The target was a lipoprotein from Micrococcaceae.

Target sequence: MKTRSSAPSTHRPGIHLIAGLSALGLAAGLLTGCSNKDPDEGLCEEATKALESVGLDNGNDIPNLEKAEKVSQLGEGFVDAAEKYDDSEYAEPIEVVGKMAVTSAKLDQDRENQELQAELYNLSQQAAQPELGEKAKKFAENCPAFDED

Starting binder sequence: QAAAAAALSADERERQLERQFSQFTDFFERAAKAEVAEVRKRDGEPSEEELEEAIREVRGRFRFFERFFEFFHRRQLERIRRERRDRD

This is the structural model for those sequences.
């Protein structure tokens, strides 16, 4: 008798595991079932709080930030917001911008760090992708603090 | 590996940053041209106002990031220029 059948089954856990993931999603949803908040609204609220924490009312004023400390604080706030609401379809653009801000602030204190420069470049290339731009546009249209008009 | 190209100078890093920004700007322009081409395929030759609106639509997709690119690239550029002055 051979144990051949055990090797292929590890590749696909099967339907029961998918149903388990659904139940696990319901368990995670049970935690959020105590919360009725739309993740897109939650993301907007937390990103807006991050702006307010550094003295800004509007995302268009971000270039007015002078201190690396404030840039880093804003970036961490955006990353935290995106992690908290990672089920929002707009979390990725907020995370990318947050990481760019943190990386830029680190570069203020370590001017010649080529690893940080490469990271900022890679984040910029991500931000240039059309899919991410479409998400960012929709986010800004539905979040007053980031709406251009 | 090559001893001749060990590290980028400040001038080379500045040119690299300028290329990065130009690549981002060129992407916007190409996306706008593609959008206009799609309008022409559906509706025929657009008016000047329709072209401007199509370009504005594409720019809206990247407006959030465009300001960040300008801000972050300017900060990097100033770091490089400060580094250059400190060596003089």
């Amino acid at each position: 008798m051979k144990t051949r059948s055990s090797a292929p089954s590890t590749h696909r856990p099967g339907i029961h595991l998918i149903a388990g993931l659904s139940a696990l999603g319901l368990a995670a949803g049970l935690l959020t079932g105590c919360s009725n908040k739309d993740p897109d609204e939650g993301l907007c609220e937390e990103a807006t709080k991050a702006l307010e924490s550094v003295g800004l009312d509007n995302g268009n004023d971000i270039p007015n930030l002078e201190k690396a400390e404030k840039v880093s604080q804003l970036g961490e706030g955006f990353v935290d917001a995106a992690e908290k609401y990672d089920d929002s379809e707009y979390a990725e653009p907020i995370e990318v911008v947050g990481k760019m801000a943190v990386t830029s602030a680190k570069l203020d204190q370590d001017r010649e760090n080529q690893e940080l420069q490469a990271e900022l470049y890679n984040l910029s290339q991500q931000a240039a992708q059309p899919e991410l731009g479409e998400k960012a546009k929709k986010f800004a249209e539905n979040c007053p603090a980031f709406d251009e008009d | 590996q090559a001893a001749a190209a060990a590290a980028l100078s400040a001038d080379e890093r500045e040119r690299q940053l300028e290329r990065q920004f130009s690549q981002f700007t060129d992407f916007f322009e190409r996306a706008a041209k593609a959008e206009v081409a799609e309008v022409r395929k559906r509706d025929g030759e657009p008016s000047e106002e329709e072209l401007e609106e199509a370009i504005r639509e594409v720019r809206g997709r990247f407006r959030f990031f465009e300001r960040f690119f300008e801000f972050f690239h300017r900060r990097q550029l100033e770091r490089i220029r400060r580094e250059r002055r400190d060596r003089d």

Nothing was measured in a lab: every structure was predicted, and every outcome was a computed judgment of the interface.

## Round 1: F69L+R79L

F69L+R79L scored about level with the starting design, which remained the baseline, the best design so far. Leucines replaced an aromatic ring and a positive charge in the binder's second helix. Neither design could be placed reliably on the target, so there were no contacts to compare.

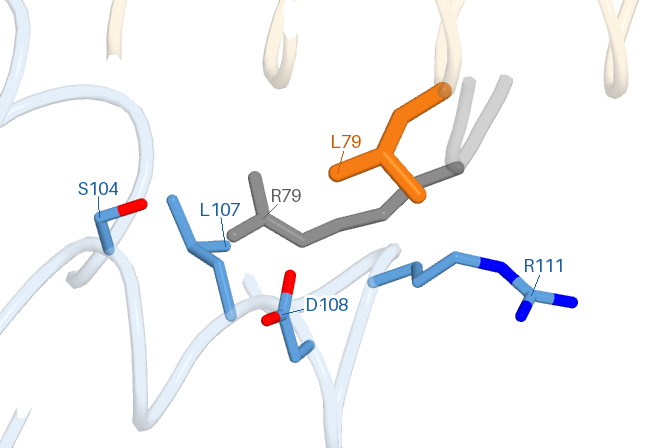
R79L, with the old side chain in gray, the new one in orange, and target residues Ser104, Leu107, Asp108 and Arg111 in blue. Dashes in these pictures mark polar contacts in a single prediction; a bond that most other predictions lack is treated as absent in the text.

## Round 2: G60Y+R79H

G60Y+R79H made no real difference and was dropped. In the second helix, a glycine gained a large ring and an arginine became a shorter, mostly neutral histidine, but the binder's placement stayed uncertain.

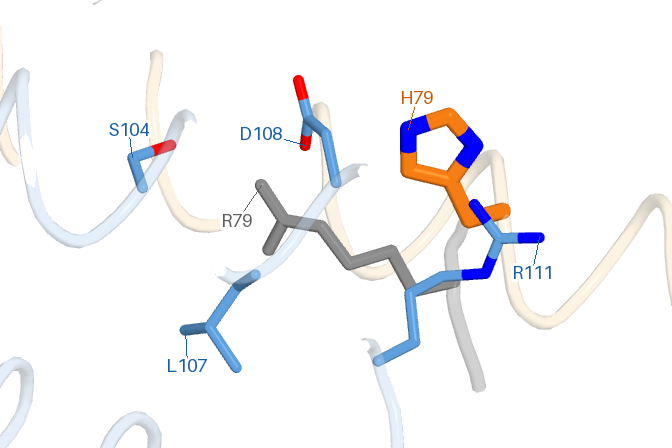
R79H with target residues Ser104, Leu107, Asp108 and Arg111.

## Round 3: F68E+R79E

With F68E+R79E, the design scored below the baseline and was discarded. The two glutamates made the second helix more acidic, at the cost of a hydrophobic ring and a positive charge. No trustworthy contacts were available to explain the decline.

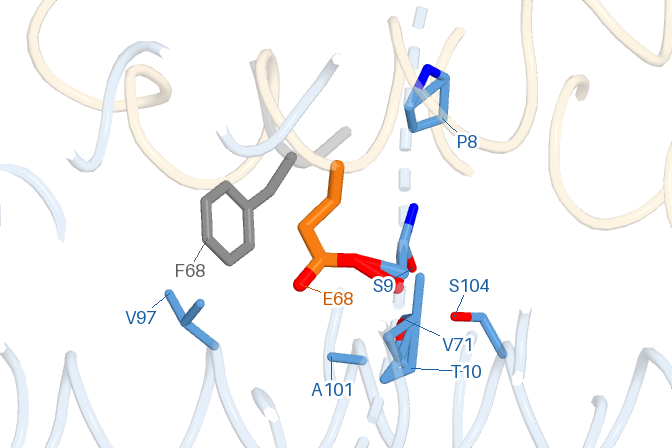
F68E with target residues including Val71, Val97, Ala101 and Ser104.

## Round 4: F68Y+R79L

F68Y+R79L scored on a par with the baseline, which stayed in place. At the same two positions, tyrosine preserved the ring and leucine removed the charge without reversing it. This milder chemistry may have been easier to tolerate, though it produced no clear binding mode.

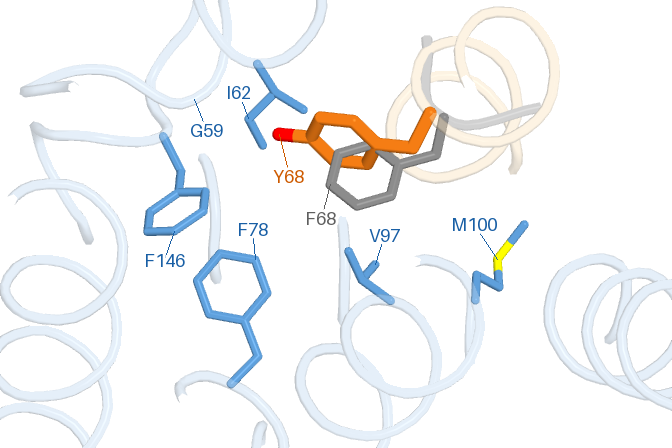
F68Y with target residues including Ile62, Phe78, Val97 and Met100.

## Round 5: R67K+D86E

The score hardly moved with R67K+D86E, and the pair was not kept. Both second-helix mutations preserved charge while altering side-chain shape or reach, and where the binder sat remained unresolved.

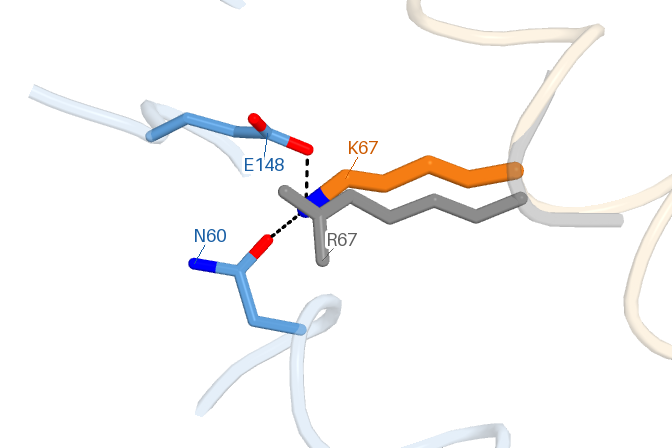
R67K with target residues Asn60 and Glu148.

## Round 6: R13N+R82D

R13N+R82D roughly matched the baseline without replacing it. One positive charge was removed from the first helix and another reversed in the second, yet no dependable complex emerged.

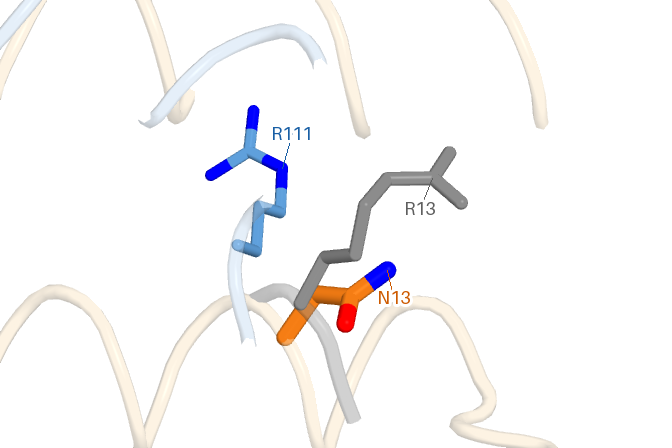
R13N with target Arg111, the old binder overlaid on the new pose.

## Round 7: R63N+R79L

The R63N+R79L variant scored about the same as the baseline and was set aside. Trading two second-helix arginines for a small amide and a hydrophobic side chain left the binder's position in doubt.

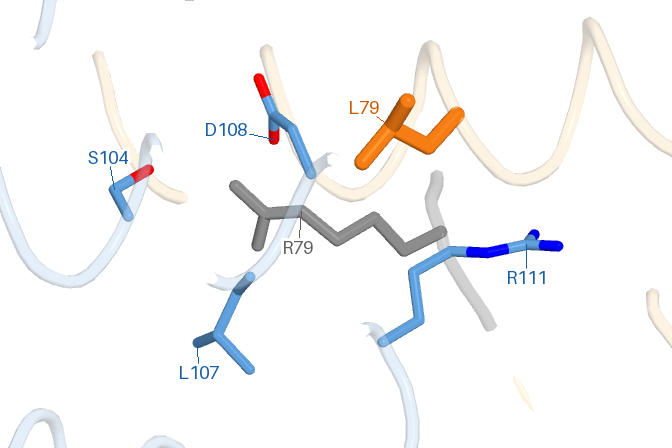
R79L with target residues Ser104, Leu107, Asp108 and Arg111.

## Round 8: R63Q+F71S

R63Q+F71S came out roughly even, so the starting design was still the baseline. Neutral polar residues replaced a charge and a ring in the second helix. With no defined interface to disrupt, this tie said little about whether either position could matter.

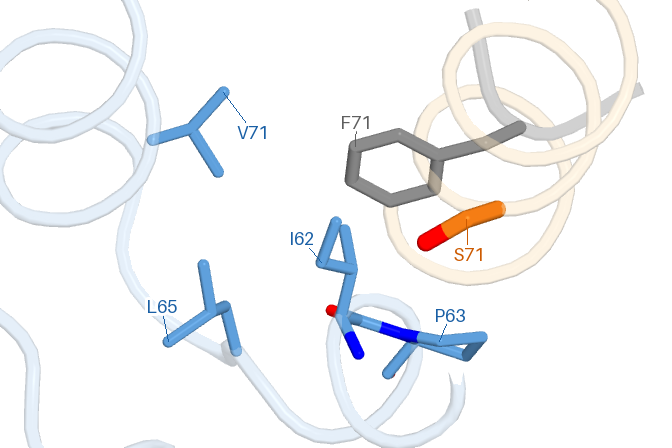
F71S with target residues Ile62, Pro63, Leu65 and Val71.

## Round 9: R61E+F62Y

R61E+F62Y scored above the baseline and was carried forward. For the first time, the binder had a credible position on the target. In the second helix, Glu61 lay against target Lys137 and formed a salt bridge with it, despite a like charge nearby on target Glu141. Binder Tyr62 rested on target Gly133, Glu134 and Lys137 and hydrogen-bonded to Glu134.

The old arginine would probably have been repelled by that lysine, and phenylalanine lacks tyrosine's hydrogen-bonding hydroxyl. Either mutation, or both, could have produced the gain.

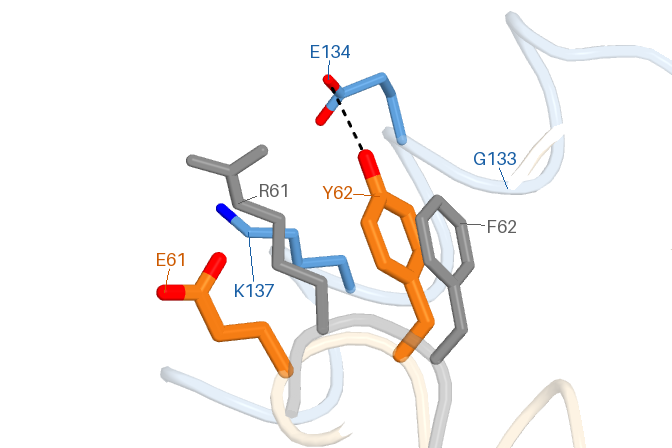
R61E+F62Y with target residues Gly133, Glu134 and Lys137, the old binder overlaid on the new pose.

## Round 10: F64N+R67A

F64N+R67A fell below the new baseline and was rejected. In the binder's second helix, Phe64 had nestled against target Gly59, Ile62 and Phe146, while Arg67 had touched target Asn60 and hydrogen-bonded to its backbone. The variant could no longer be placed reliably. Plausibly, asparagine was too small and polar for that hydrophobic patch, although alanine's inability to make the hydrogen bond may also have counted.

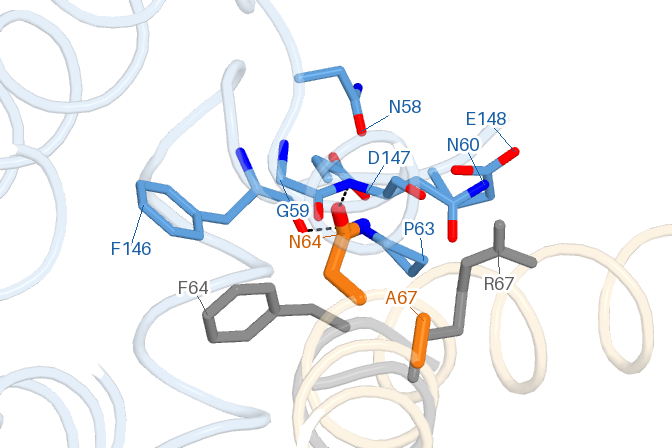
F64N+R67A with target residues including Gly59, Asn60 and Phe146.

## Round 11: F68I+R75Y

F68I+R75Y scored below the baseline, which was retained. Binder Phe68 had covered target Ile62, Val97 and Met100. Two helical turns along, Arg75 had made a hydrogen bond to target Ser104 and a salt bridge with Asp108. Tyrosine cannot replace that charge pairing, and isoleucine branches close to the backbone, which limits how it fits in a helix. Either might explain why the binding mode became uncertain.

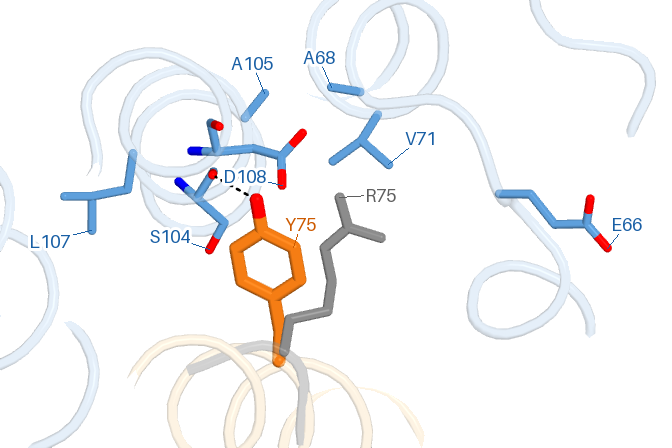
R75Y with target residues including Ser104, Leu107 and Asp108.

## Round 12: A6S+D86W

A6S+D86W landed below the baseline and went no further. Ala6, in a binder loop, had only grazed target Gln114 and Ala118, whereas Asp86, late in the second helix, had formed a salt bridge with target Arg111. The variant had no dependable placement. Exchanging that charge for a bulky ring seemed the likelier cause, but the mutations were not tested separately.

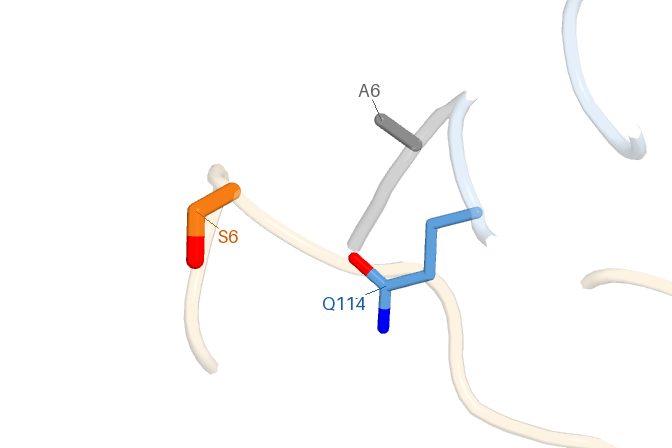
A6S with target Gln114, the variant overlaid on the earlier design's pose.

## Round 13: F68W+F71N

With F68W+F71N, the score dropped far below the baseline, and both mutations were discarded. Binder Phe68 had sat on target Ile62, Val97 and Met100, and Phe71, a turn away, on target Ile62 and Pro63. No convincing complex remained. Tryptophan may have crowded the first site, or asparagine may have left the second nonpolar surface uncovered.

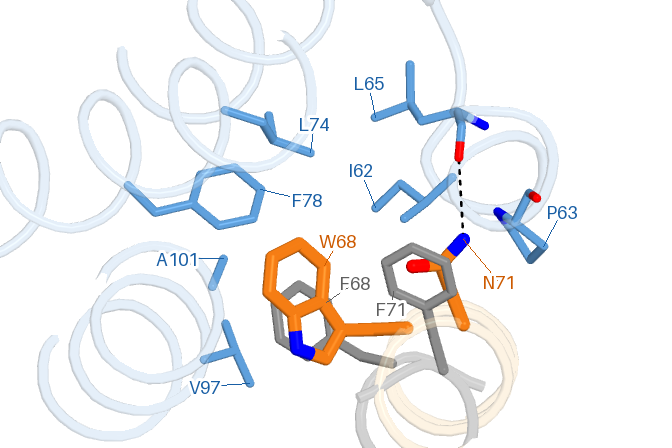
F68W+F71N with target residues including Ile62, Pro63, Phe78 and Val97.

## Round 14: R63Q+F64K

R63Q+F64K scored far below the baseline and was not adopted. Binder Arg63 had formed a salt bridge with target Glu148, next to Phe64's contacts with target Gly59, Ile62 and Phe146. As in round 10, a pair that made position 64 polar left the binder without a clear position. Burying a lysine's charge would be costly, though the lost salt bridge could have shared the blame.

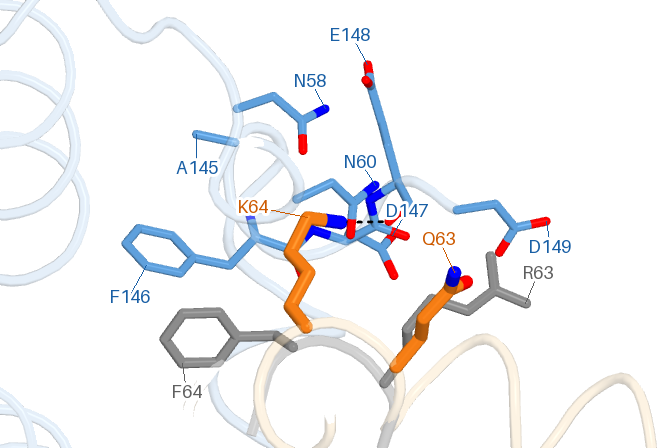
R63Q+F64K with target residues including Asn60, Phe146 and Glu148.

## Round 15: F68L+F71W

F68L+F71W scored far above the baseline and replaced it. Binder Leu68 kept the contacts with target Ile62 and Val97 but gave up Met100. Trp71 still lay on target Ile62 and Pro63 and now reached Val71 too. Elsewhere, binder Phe72 lost touch with that valine, and binder Arg67 lost its hydrogen bond to the backbone of target Asn60.

Unlike round 13, this pair kept both positions hydrophobic and put the larger ring at 71. That distribution of bulk probably fitted the surface better, although neither mutation could be credited alone.

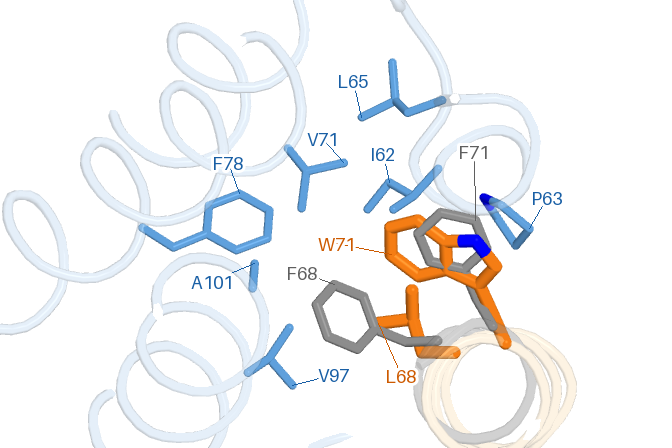
F68L+F71W with target residues including Ile62, Pro63, Val71 and Val97.

## Round 16: L68D+F69V

L68D+F69V ended far below the baseline and was dropped. Binder Leu68 had leaned on target Ile62 and Val97, and its neighbor Phe69 on target Ser124, Ala127 and Ala128. The variant's placement was unreliable. Aspartate likely put a charge against nonpolar side chains, while valine may have been too short to fill the ring's place.

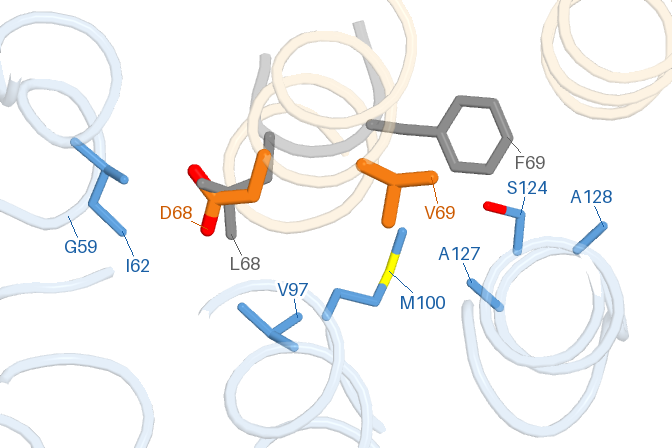
L68D+F69V with target residues including Ile62, Val97, Ser124, Ala127 and Ala128.

## Round 17: F72E+R82I

F72E+R82I scored above the baseline, and both second-helix mutations were kept. Binder Phe72 had contacted target Met100, Ala101 and Ser104. Glu72 stayed against Met100, lost Ala101 and hydrogen-bonded to Ser104, suggesting that this partly polar site suited a side chain with a polar tip. Binder Ile82 touched target Arg111 as the arginine had, perhaps with less charge repulsion.

Other contacts appeared as well. Binder Arg63 settled against target Glu148, while binder Phe64 reached target Ala140 and made a backbone hydrogen bond to Asn60. The gain could not be assigned to a single change.

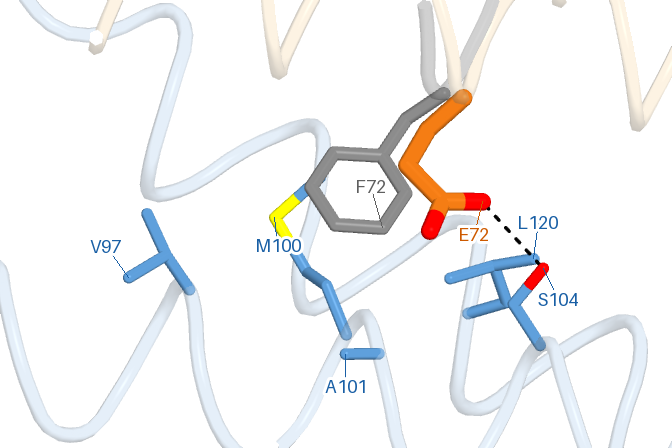
F72E with target residues including Met100, Ala101 and Ser104.

## What the predictions favored

The best design carried R61E+F62Y+F68L+F71W+F72E+R82I. It scored far above the start and had a confidently predicted interface.

Final binder sequence: QAAAAAALSADERERQLERQFSQFTDFFERAAKAEVAEVRKRDGEPSEEELEEAIREVRGEYRFFERLFEWEHRRQLERIRIERRDRD

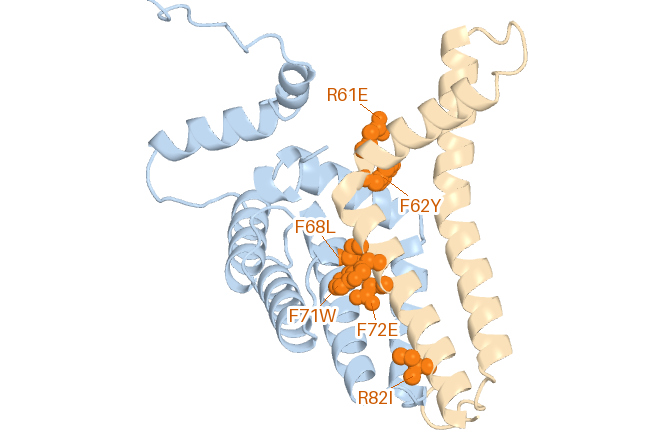
The final complex, with the target in pale blue, the binder in pale orange and the mutated side chains as orange spheres.

The predictions favored a hydrophobic center on the binder's second helix. Phe64 met target Gly59, Ala140 and Phe146, while Leu68 and Trp71 together covered target Ile62, Pro63, Val71 and Val97. Binder Phe65, never mutated, and Phe69 extended this surface around target Ala127. The first helix added contacts that went largely untested, including Gln20 and Gln23 with target Gln125, Phe24 with target Ala128, and Phe27 with target Pro130.

Around that center, the preferred side chains matched the target's polar groups. These were an acid at binder position 61 for target Lys137, tyrosine at 62 for Glu134, and glutamate at 72 for Ser104. Binder Arg75 and Arg79 paired with target Asp108, while an uncharged Ile82 and an acidic Asp86 faced target Arg111.

The predictions argued against polar or charged residues at 64 and 71, acids at 68, a smaller side chain at 69, and removing the salt bridges at 63, 75 and 86. At 68, leucine appeared in a winning pair, whereas isoleucine and tryptophan appeared in losing ones. Because every mutation came with a partner, each of these single-position preferences remained an inference.